# Interface mutations in a nanobody designed against dTDP-4-dehydrorhamnose 3,5-epimerase

The starting design was a 119-residue nanobody modelled against strands and adjoining loops of dTDP-4-dehydrorhamnose 3,5-epimerase from Actinomycetota. All structures and binding effects described here were computed, not measured.

Target sequence: MDIHETSLHGVKLIEPTPIPDERGWFLRVFTADAYAQAGIDHTRFVQENQSRSRRGTVRGLHTRSQLSEAKLVRCARGEVFDVVVDLRPWSPTFLRWERFILDDDRHHQVFIPPGCAHGFQAVSDPADVCYRVDAYYDPALDVALAWDDPDLGVPWPLPDPILSERDQGAPSLKEILPRLTDWFGDSPP

Starting nanobody: QVQLAETGGGLVQPGGARTLSCAASESLYEFIRMGWYRQAPGKPRELVAEIILKRYRNYGDSLKGRFTISRDNAANTVNLQMNNLAPEDTALYYCNAEPTQNGDVYDYWGQGTQVTVSS

Modelled complex:
Amino acid sequence: MDIHETSLHGVKLIEPTPIPDERGWFLRVFTADAYAQAGIDHTRFVQENQSRSRRGTVRGLHTRSQLSEAKLVRCARGEVFDVVVDLRPWSPTFLRWERFILDDDRHHQVFIPPGCAHGFQAVSDPADVCYRVDAYYDPALDVALAWDDPDLGVPWPLPDPILSERDQGAPSLKEILPRLTDWFGDSPP
Amino acid sequence: QVQLAETGGGLVQPGGARTLSCAASESLYEFIRMGWYRQAPGKPRELVAEIILKRYRNYGDSLKGRFTISRDNAANTVNLQMNNLAPEDTALYYCNAEPTQNGDVYDYWGQGTQVTVSS
């Protein structure tokens, strides 16, 4: 298992190594030693979620209105176009975003520190996304950011996405921008 | 800088077949979308086929069934199999790739390869 820095400050790419044989392959999906060496506090993860989405579904962009909730994201079945947006005002990569191809072939995972927005589009039918979080769901802190925000310009690979009402009606980056210092602070924790 | 190199063009008899290949200078995992466009004389450039990520394939109108796009990650190539070619398929065929890199997204284009279907 190899763990790399990405273009976004503190966002990490995780490349597991499958062990193949004549029956298929074996994969260590979650391994404490590798995460600890990369500065990921694996002991904090308290919940793992799984979703299944039809092709074209966009889920996101989602964040928490508090500097909490790291995520560890992978695609267990199919393939997704995954997006992370850095919303931390103190970050050297503030307001940058990065895209990742997550699939059931290379098995890449993304570690997302608190203070980022996350979303994906399912390109396969179905696509299963699994993710671990280090904070329980709190609806008072749950925030959506517009998937089609014109200032971000995320190039979602498929047109006419399937969206929840919440994601369709999400605020723009310009609308949440004045709140980001209140949510995430003006200096590193 | 990404380079895209098309091969496989040439003269083909009506009803014939041809495979175009596009070799990328980087891993295909660096692209969210790769595909083929074509431009016949006096006509706008049009989508022939594209592959999004590894598995989702999209074809231009009426080309599905005759044309098949595939990708070979080991060879870093995207291939277009064209069957039952007709004179209206005569065009300059271009490889196109959209990178995964954020904030600076722009398409890469090959120089094109000519396919000419004689009568």

Residues are numbered sequentially along each chain, without an antibody numbering scheme. Binder residues Ile32, Ile52 and Leu53 covered a hydrophobic target patch that included Phe81, Ile101, Val123 and Pro157. In CDR2, Lys54 and Arg55 formed salt bridges with target Asp105 and Asp104, respectively. CDR3 ran alongside target Arg99, making backbone hydrogen bonds, and reached target Trp97.

Each variant was built from and compared with the best design up to that point, called the parent sequence.

## 1. R33T/Y56R

R33T/Y56R greatly weakened predicted affinity. In the parent, Arg33 hydrogen-bonded to the backbone of target Pro157, and Tyr56 rested against target Arg55 and Leu158. The variant could not be placed reliably. An arginine at position 56 may have been repelled by target Arg55, although neither mutation was tested alone.

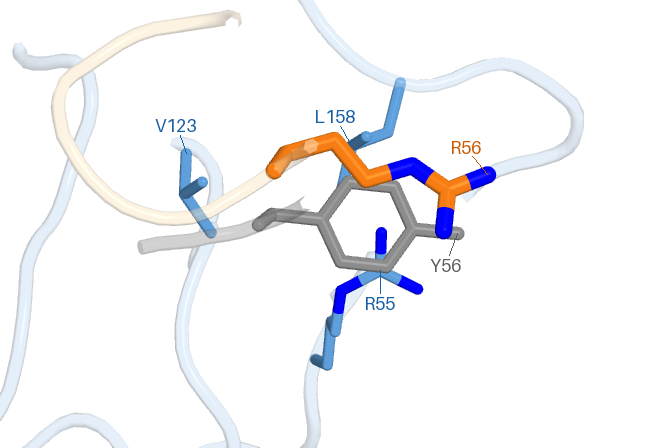
Y56R near target Arg55, Val123 and Leu158, with the old side chain gray, the new one orange and target residues blue. These views use one predicted model apiece and draw its polar contacts as dashes; only those that persist from model to model count as bonds in the text.

## 2. I32L/T100I

Put simply, I32L/T100I left the binder predicted to hold about as tightly as before. Leu32 still touched target Phe81 while trading Arg99 for Pro157, and Ile100 preserved the threonine's contacts with target Arg99 and Ile101. Both nonpolar replacements appeared tolerated, but neither was kept.

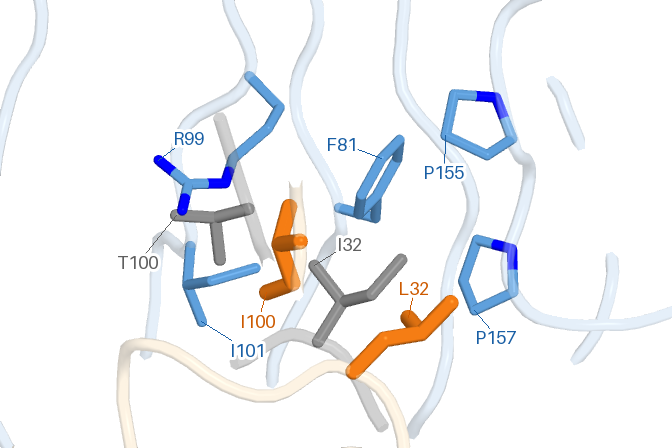
I32L/T100I among target Phe81, Arg99, Ile101 and Pro157.

## 3. R55I/N102G

With R55I/N102G introduced, computed affinity fell sharply. Binder Arg55 had contacted target Gly78, Glu79 and Asp104, while Asn102 had bonded to the backbone of target Trp97. No dependable binding geometry emerged. Isoleucine cannot form the Asp104 salt bridge, a plausible cost in this acidic region.

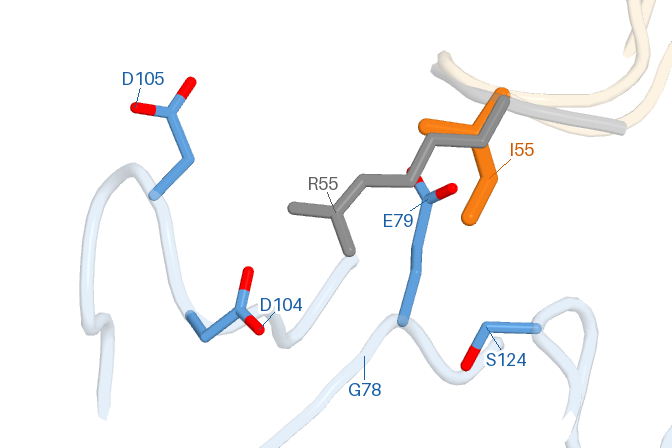
R55I beside target Gly78, Glu79 and Asp104.

## 4. Y29F/T100N

With Y29F/T100N in place, predicted binding was weaker than for the parent sequence. Tyr29 had lain against target Arg106 and hydrogen-bonded to Asp105, and Thr100 had contacted target Arg99 and Ile101. Phenylalanine lacks tyrosine's hydroxyl, but the variant's placement was too uncertain to establish a cause.

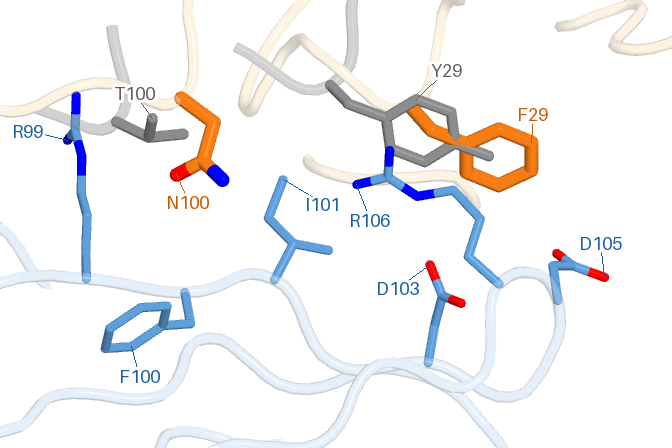
Y29F/T100N near target Arg99, Ile101, Asp105 and Arg106.

## 5. M34T/T100N

Following M34T/T100N, the nanobody was predicted to bind more strongly, and this variant became the parent sequence. Asn100 stayed against target Arg99 and Ile101, and bonded to Arg99 through its side chain where threonine had used its backbone. Position 34 made no consistent target contact before or after. The gain could have come from the new amide, an indirect effect of Thr34, or both.

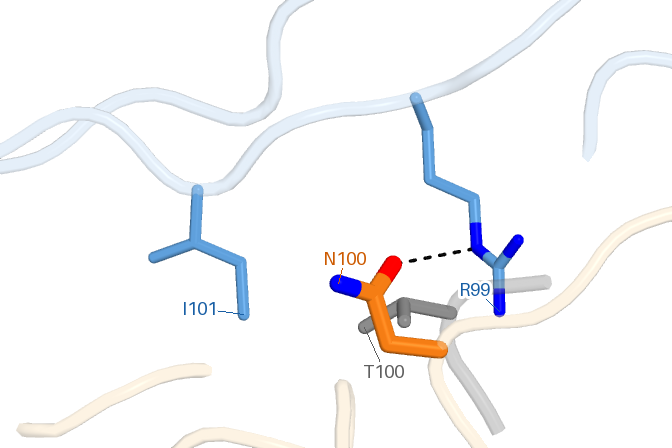
T100N beside target Arg99 and Ile101.

## 6. Y29S/L53I

The Y29S/L53I mutant was expected to bind far less avidly than its parent. Leu53 had nestled among target Glu79, Val80, Phe81, Ile101 and Val123, and Tyr29 had reached target Asp105 and Arg106. The complex was no longer well defined. Isoleucine, which branches nearer the backbone, may have fitted poorly, and serine was probably too short to replace tyrosine.

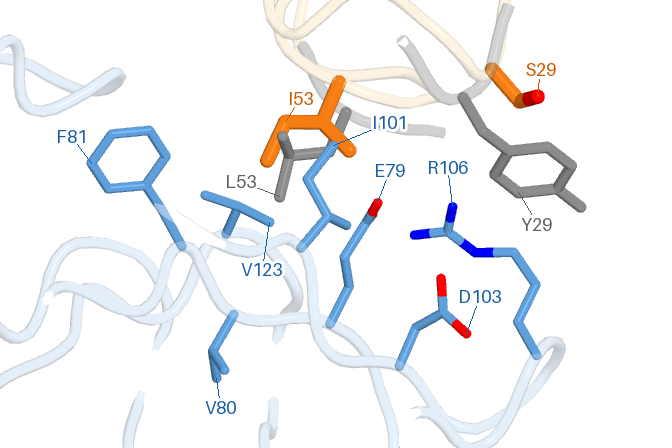
Y29S/L53I near target Glu79, Phe81, Ile101, Arg106 and Val123.

## 7. Y56V/N102S

Y56V/N102S left predicted affinity essentially unchanged and was not retained. Val56 kept contact with target Leu158 and exchanged Arg55 for Val123, while binder Ile52 lost its packing against Val123 and Leu158. Ser102 preserved the bond to the target Trp97 backbone and added bonds to target Glu98. These gains and losses may have offset one another.

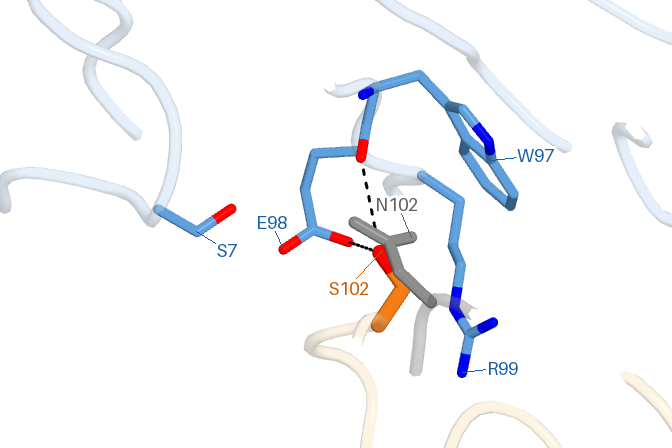
N102S beside target Trp97, Glu98 and Arg99.

## 8. I32Y/I52G

In short, I32Y/I52G made the modelled binder hold much less tightly. Ile32 had touched target Phe81 and Arg99, and Ile52 had covered target Val123, Pro157 and Leu158. No convincing fit was found. Tyrosine may have crowded the hydrophobic patch, while glycine offered no side chain to cover it.

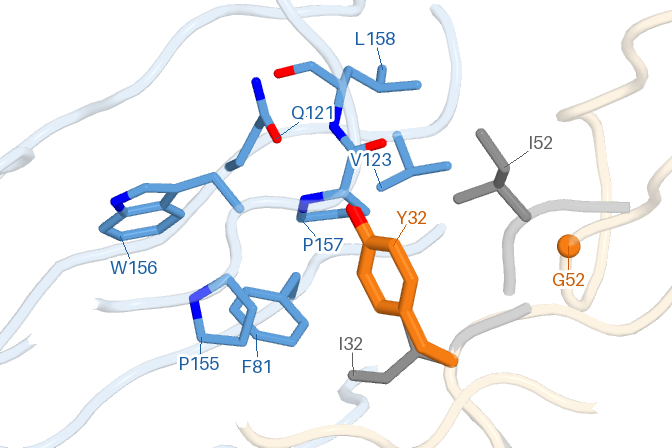
I32Y/I52G superimposed on the parent's pose, near target Phe81, Val123, Pro157 and Leu158.

## 9. Y29F/N102W

With Y29F/N102W introduced, predicted affinity dropped steeply. Phe29 could not reproduce the hydrogen bond to target Asp105, and tryptophan may have been too bulky where Asn102 had met target Trp97. Without a trustworthy model of the complex, neither explanation could be checked.

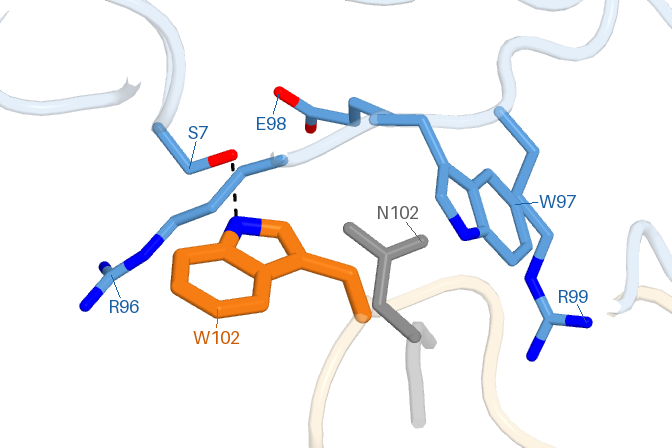
N102W near target Arg96, Trp97, Glu98 and Arg99.

## 10. Q101R/G103Q

With Q101R/G103Q in place, computed binding was stronger than for the parent, and both mutations were carried forward. Arg101 kept the backbone hydrogen bond to target Arg99. Whereas Gly103 had only grazed target Trp97, Gln103 lay against it and bonded to its backbone, taking over from Asn102. Binder Val105 also gained contacts with target Trp97 and Pro155. These changes pointed toward Gln103, although its effect was not isolated.

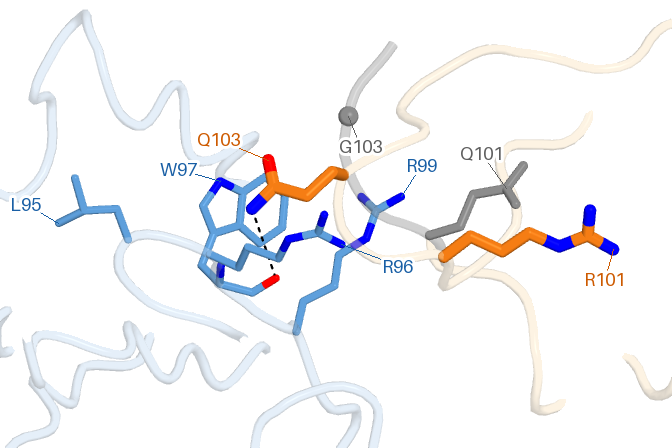
Q101R/G103Q beside target Arg96, Trp97 and Arg99.

## 11. K54A/N102G

Following K54A/N102G, predicted binding strengthened, and the variant became the parent sequence. Ala54 kept the backbone bond to target Glu79 but gave up the Asp105 salt bridge, which was apparently dispensable. Asn102 had retained only marginal contacts, whereas Gly102 formed backbone bonds with target Glu98 and Arg99. Glycine's flexibility may have let CDR3 settle closer. Its acceptance here also suggested that R55I had driven the loss in variant 3, albeit in a different parent.

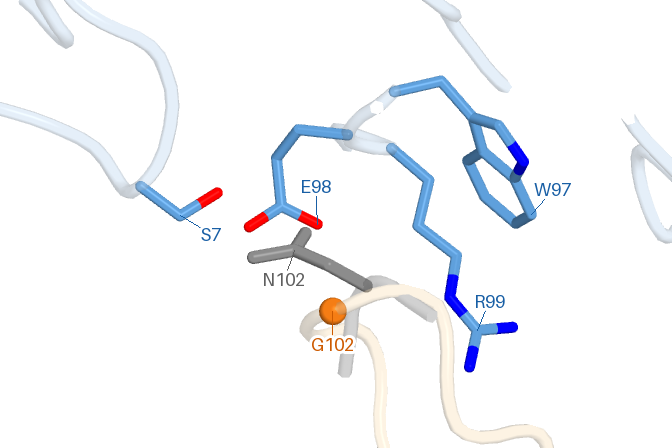
N102G near target Trp97, Glu98 and Arg99.

## 12. E30Q/E98Q

The E30Q/E98Q mutant was expected to bind much less avidly than its parent. Position 30 lost only a glancing contact with target Arg106, but neutralizing binder Glu98 removed a salt bridge to target Arg99. Gly102 and Gln103 also lost bonds to target Arg99 and Trp97, respectively, suggesting a wider loosening of CDR3.

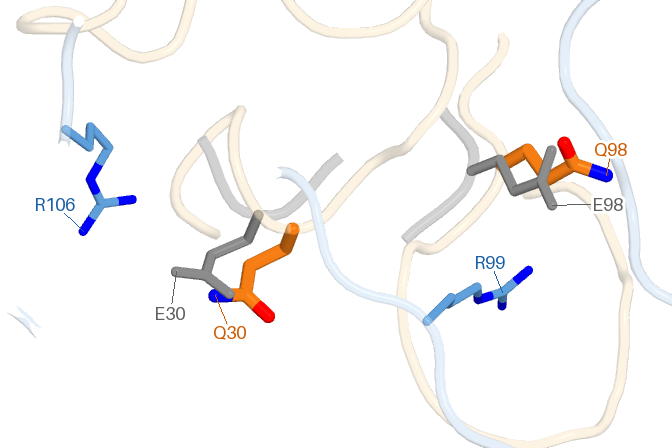
E30Q/E98Q beside target Arg99 and Arg106.

## 13. I32S/Y56F

I32S/Y56F severely weakened modelled affinity. Phe56 reproduced the tyrosine's packing with target Arg55, Val123 and Leu158. Ser32, however, lost contact with target Phe81 and only brushed Arg99 and Ile101. A small polar residue on the hydrophobic patch was therefore the likelier cause.

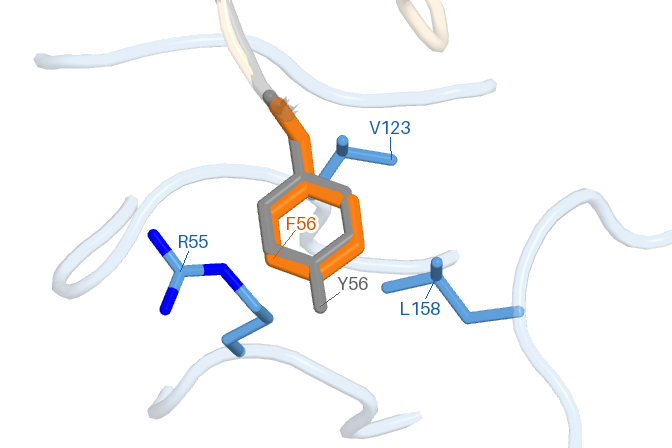
Y56F against target Arg55, Val123 and Leu158.

## 14. E30Q/P99S

Put simply, E30Q/P99S tightened predicted binding, and both mutations were kept. Ser99 bonded to target Arg99 through its side chain, replacing proline's backbone bond, and Gln30 gained a backbone bond to the same arginine. Binder Ile32, Leu53 and Asn100 added packing with target Pro155, Phe81 and Trp97, respectively.

Because E30Q was accepted here, E98Q was the probable liability in variant 12. Yet binder Glu98 lost its salt bridge here too, so that contact alone could not explain the earlier drop. Tyr29 likewise gave up its bond to target Asp105.

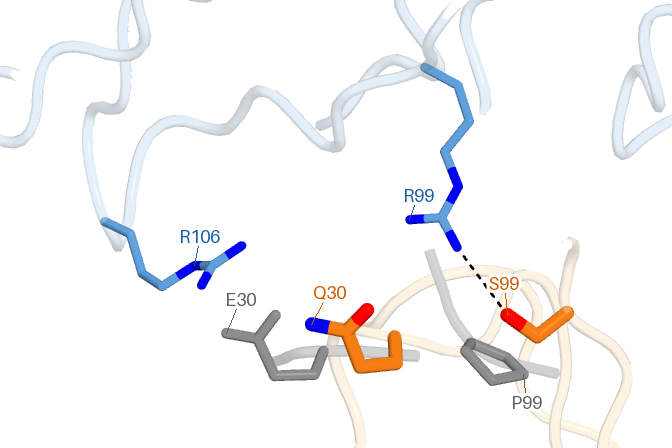
E30Q/P99S near target Arg99 and Arg106.

## 15. Y29F/Q103F

With Y29F/Q103F introduced, computed affinity fell far below the parent's. Phe29 maintained packing with target Arg106. Phe103 touched target Trp97 and Leu152 but lacked glutamine's hydrogen bonds to Trp97, and Ser99 lost its bond to target Arg99. Aromatic packing seemed a poor substitute for these polar contacts.

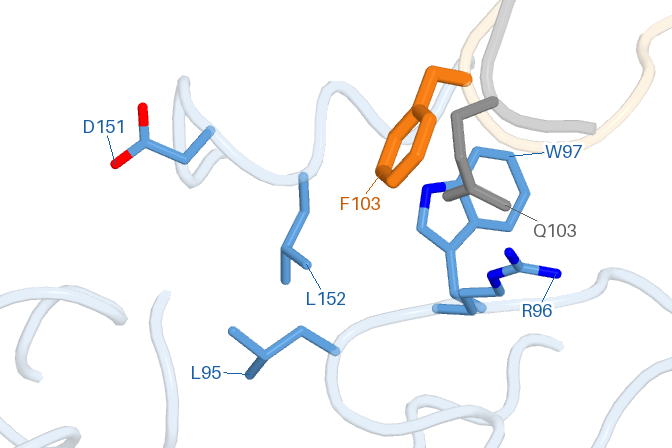
Q103F among target Arg96, Trp97 and Leu152.

## 16. I32S/Q103L

With I32S/Q103L in place, predicted binding was much weaker than for the parent sequence. Ser32 gave up close packing with target Phe81, Pro155 and Pro157, while Leu103 scarcely reached target Trp97. Either loss could have contributed, and the return of Tyr29's bond to target Asp105 did not compensate.

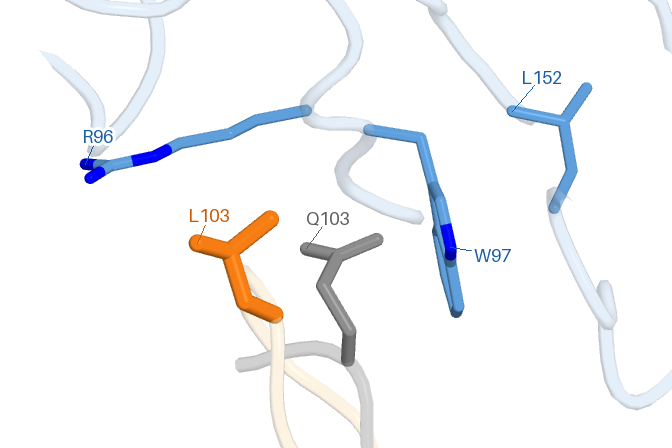
Q103L near target Arg96, Trp97 and Leu152.

## 17. Y29F/R55E

Following Y29F/R55E, the nanobody was predicted to bind far more weakly. Tyr29 had rested on target Arg106, and binder Arg55 had paired with target Asp104. The variant had no reliable placement, but glutamate beside target Glu79 and Asp104 would probably have been repelled.

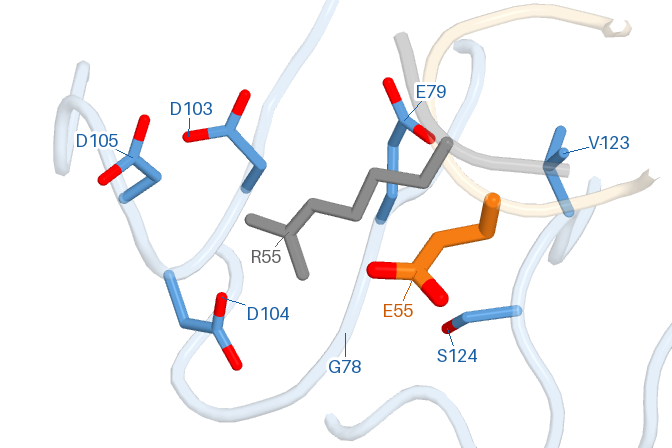
R55E near target Glu79, Asp104 and Asp105.

## Final design and target preferences

Variant 14 was the best design, carrying E30Q/M34T/K54A/P99S/T100N/Q101R/N102G/G103Q. Its interface was confidently modelled, and its predicted binding was far better than that of the starting design.

Final nanobody: QVQLAETGGGLVQPGGARTLSCAASESLYQFIRTGWYRQAPGKPRELVAEIILARYRNYGDSLKGRFTISRDNAANTVNLQMNNLAPEDTALYYCNAESNRGQDVYDYWGQGTQVTVSS

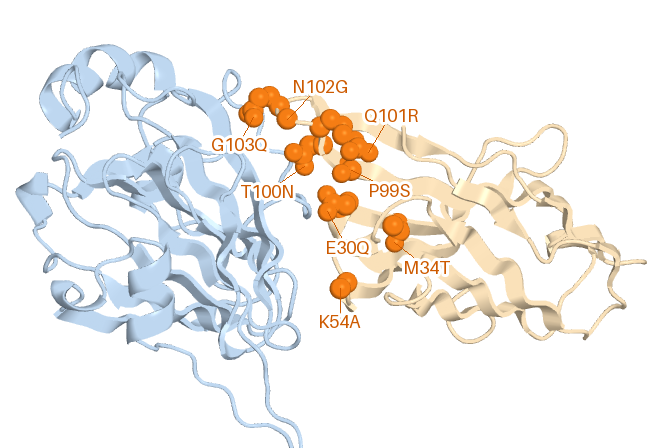
The final complex, with the target pale blue, the binder pale orange and side chains that differ from the start as orange spheres.

Because mutations were tested in pairs, preferences at single positions remained inferences. The predictions favored aliphatic side chains at binder positions 32, 52 and 53 over the target's Phe81 patch, flanked by a hydrophobic residue at 56. They also favored keeping binder Arg55 beside target Asp104, Arg33 beside target Pro157 and Tyr29 against target Arg106. Every variant replacing Tyr29 fared worse, although the contacts did not fully explain why.

In CDR3, the predictions favored compact hydrogen-bonding residues at 99 and 100 facing target Arg99, glycine at 102 and glutamine at 103 against target Trp97, with binder Glu98 retained. They argued against small or polar residues on the hydrophobic patch, removing or reversing the positive charge at 55, and placing hydrophobic side chains at 103.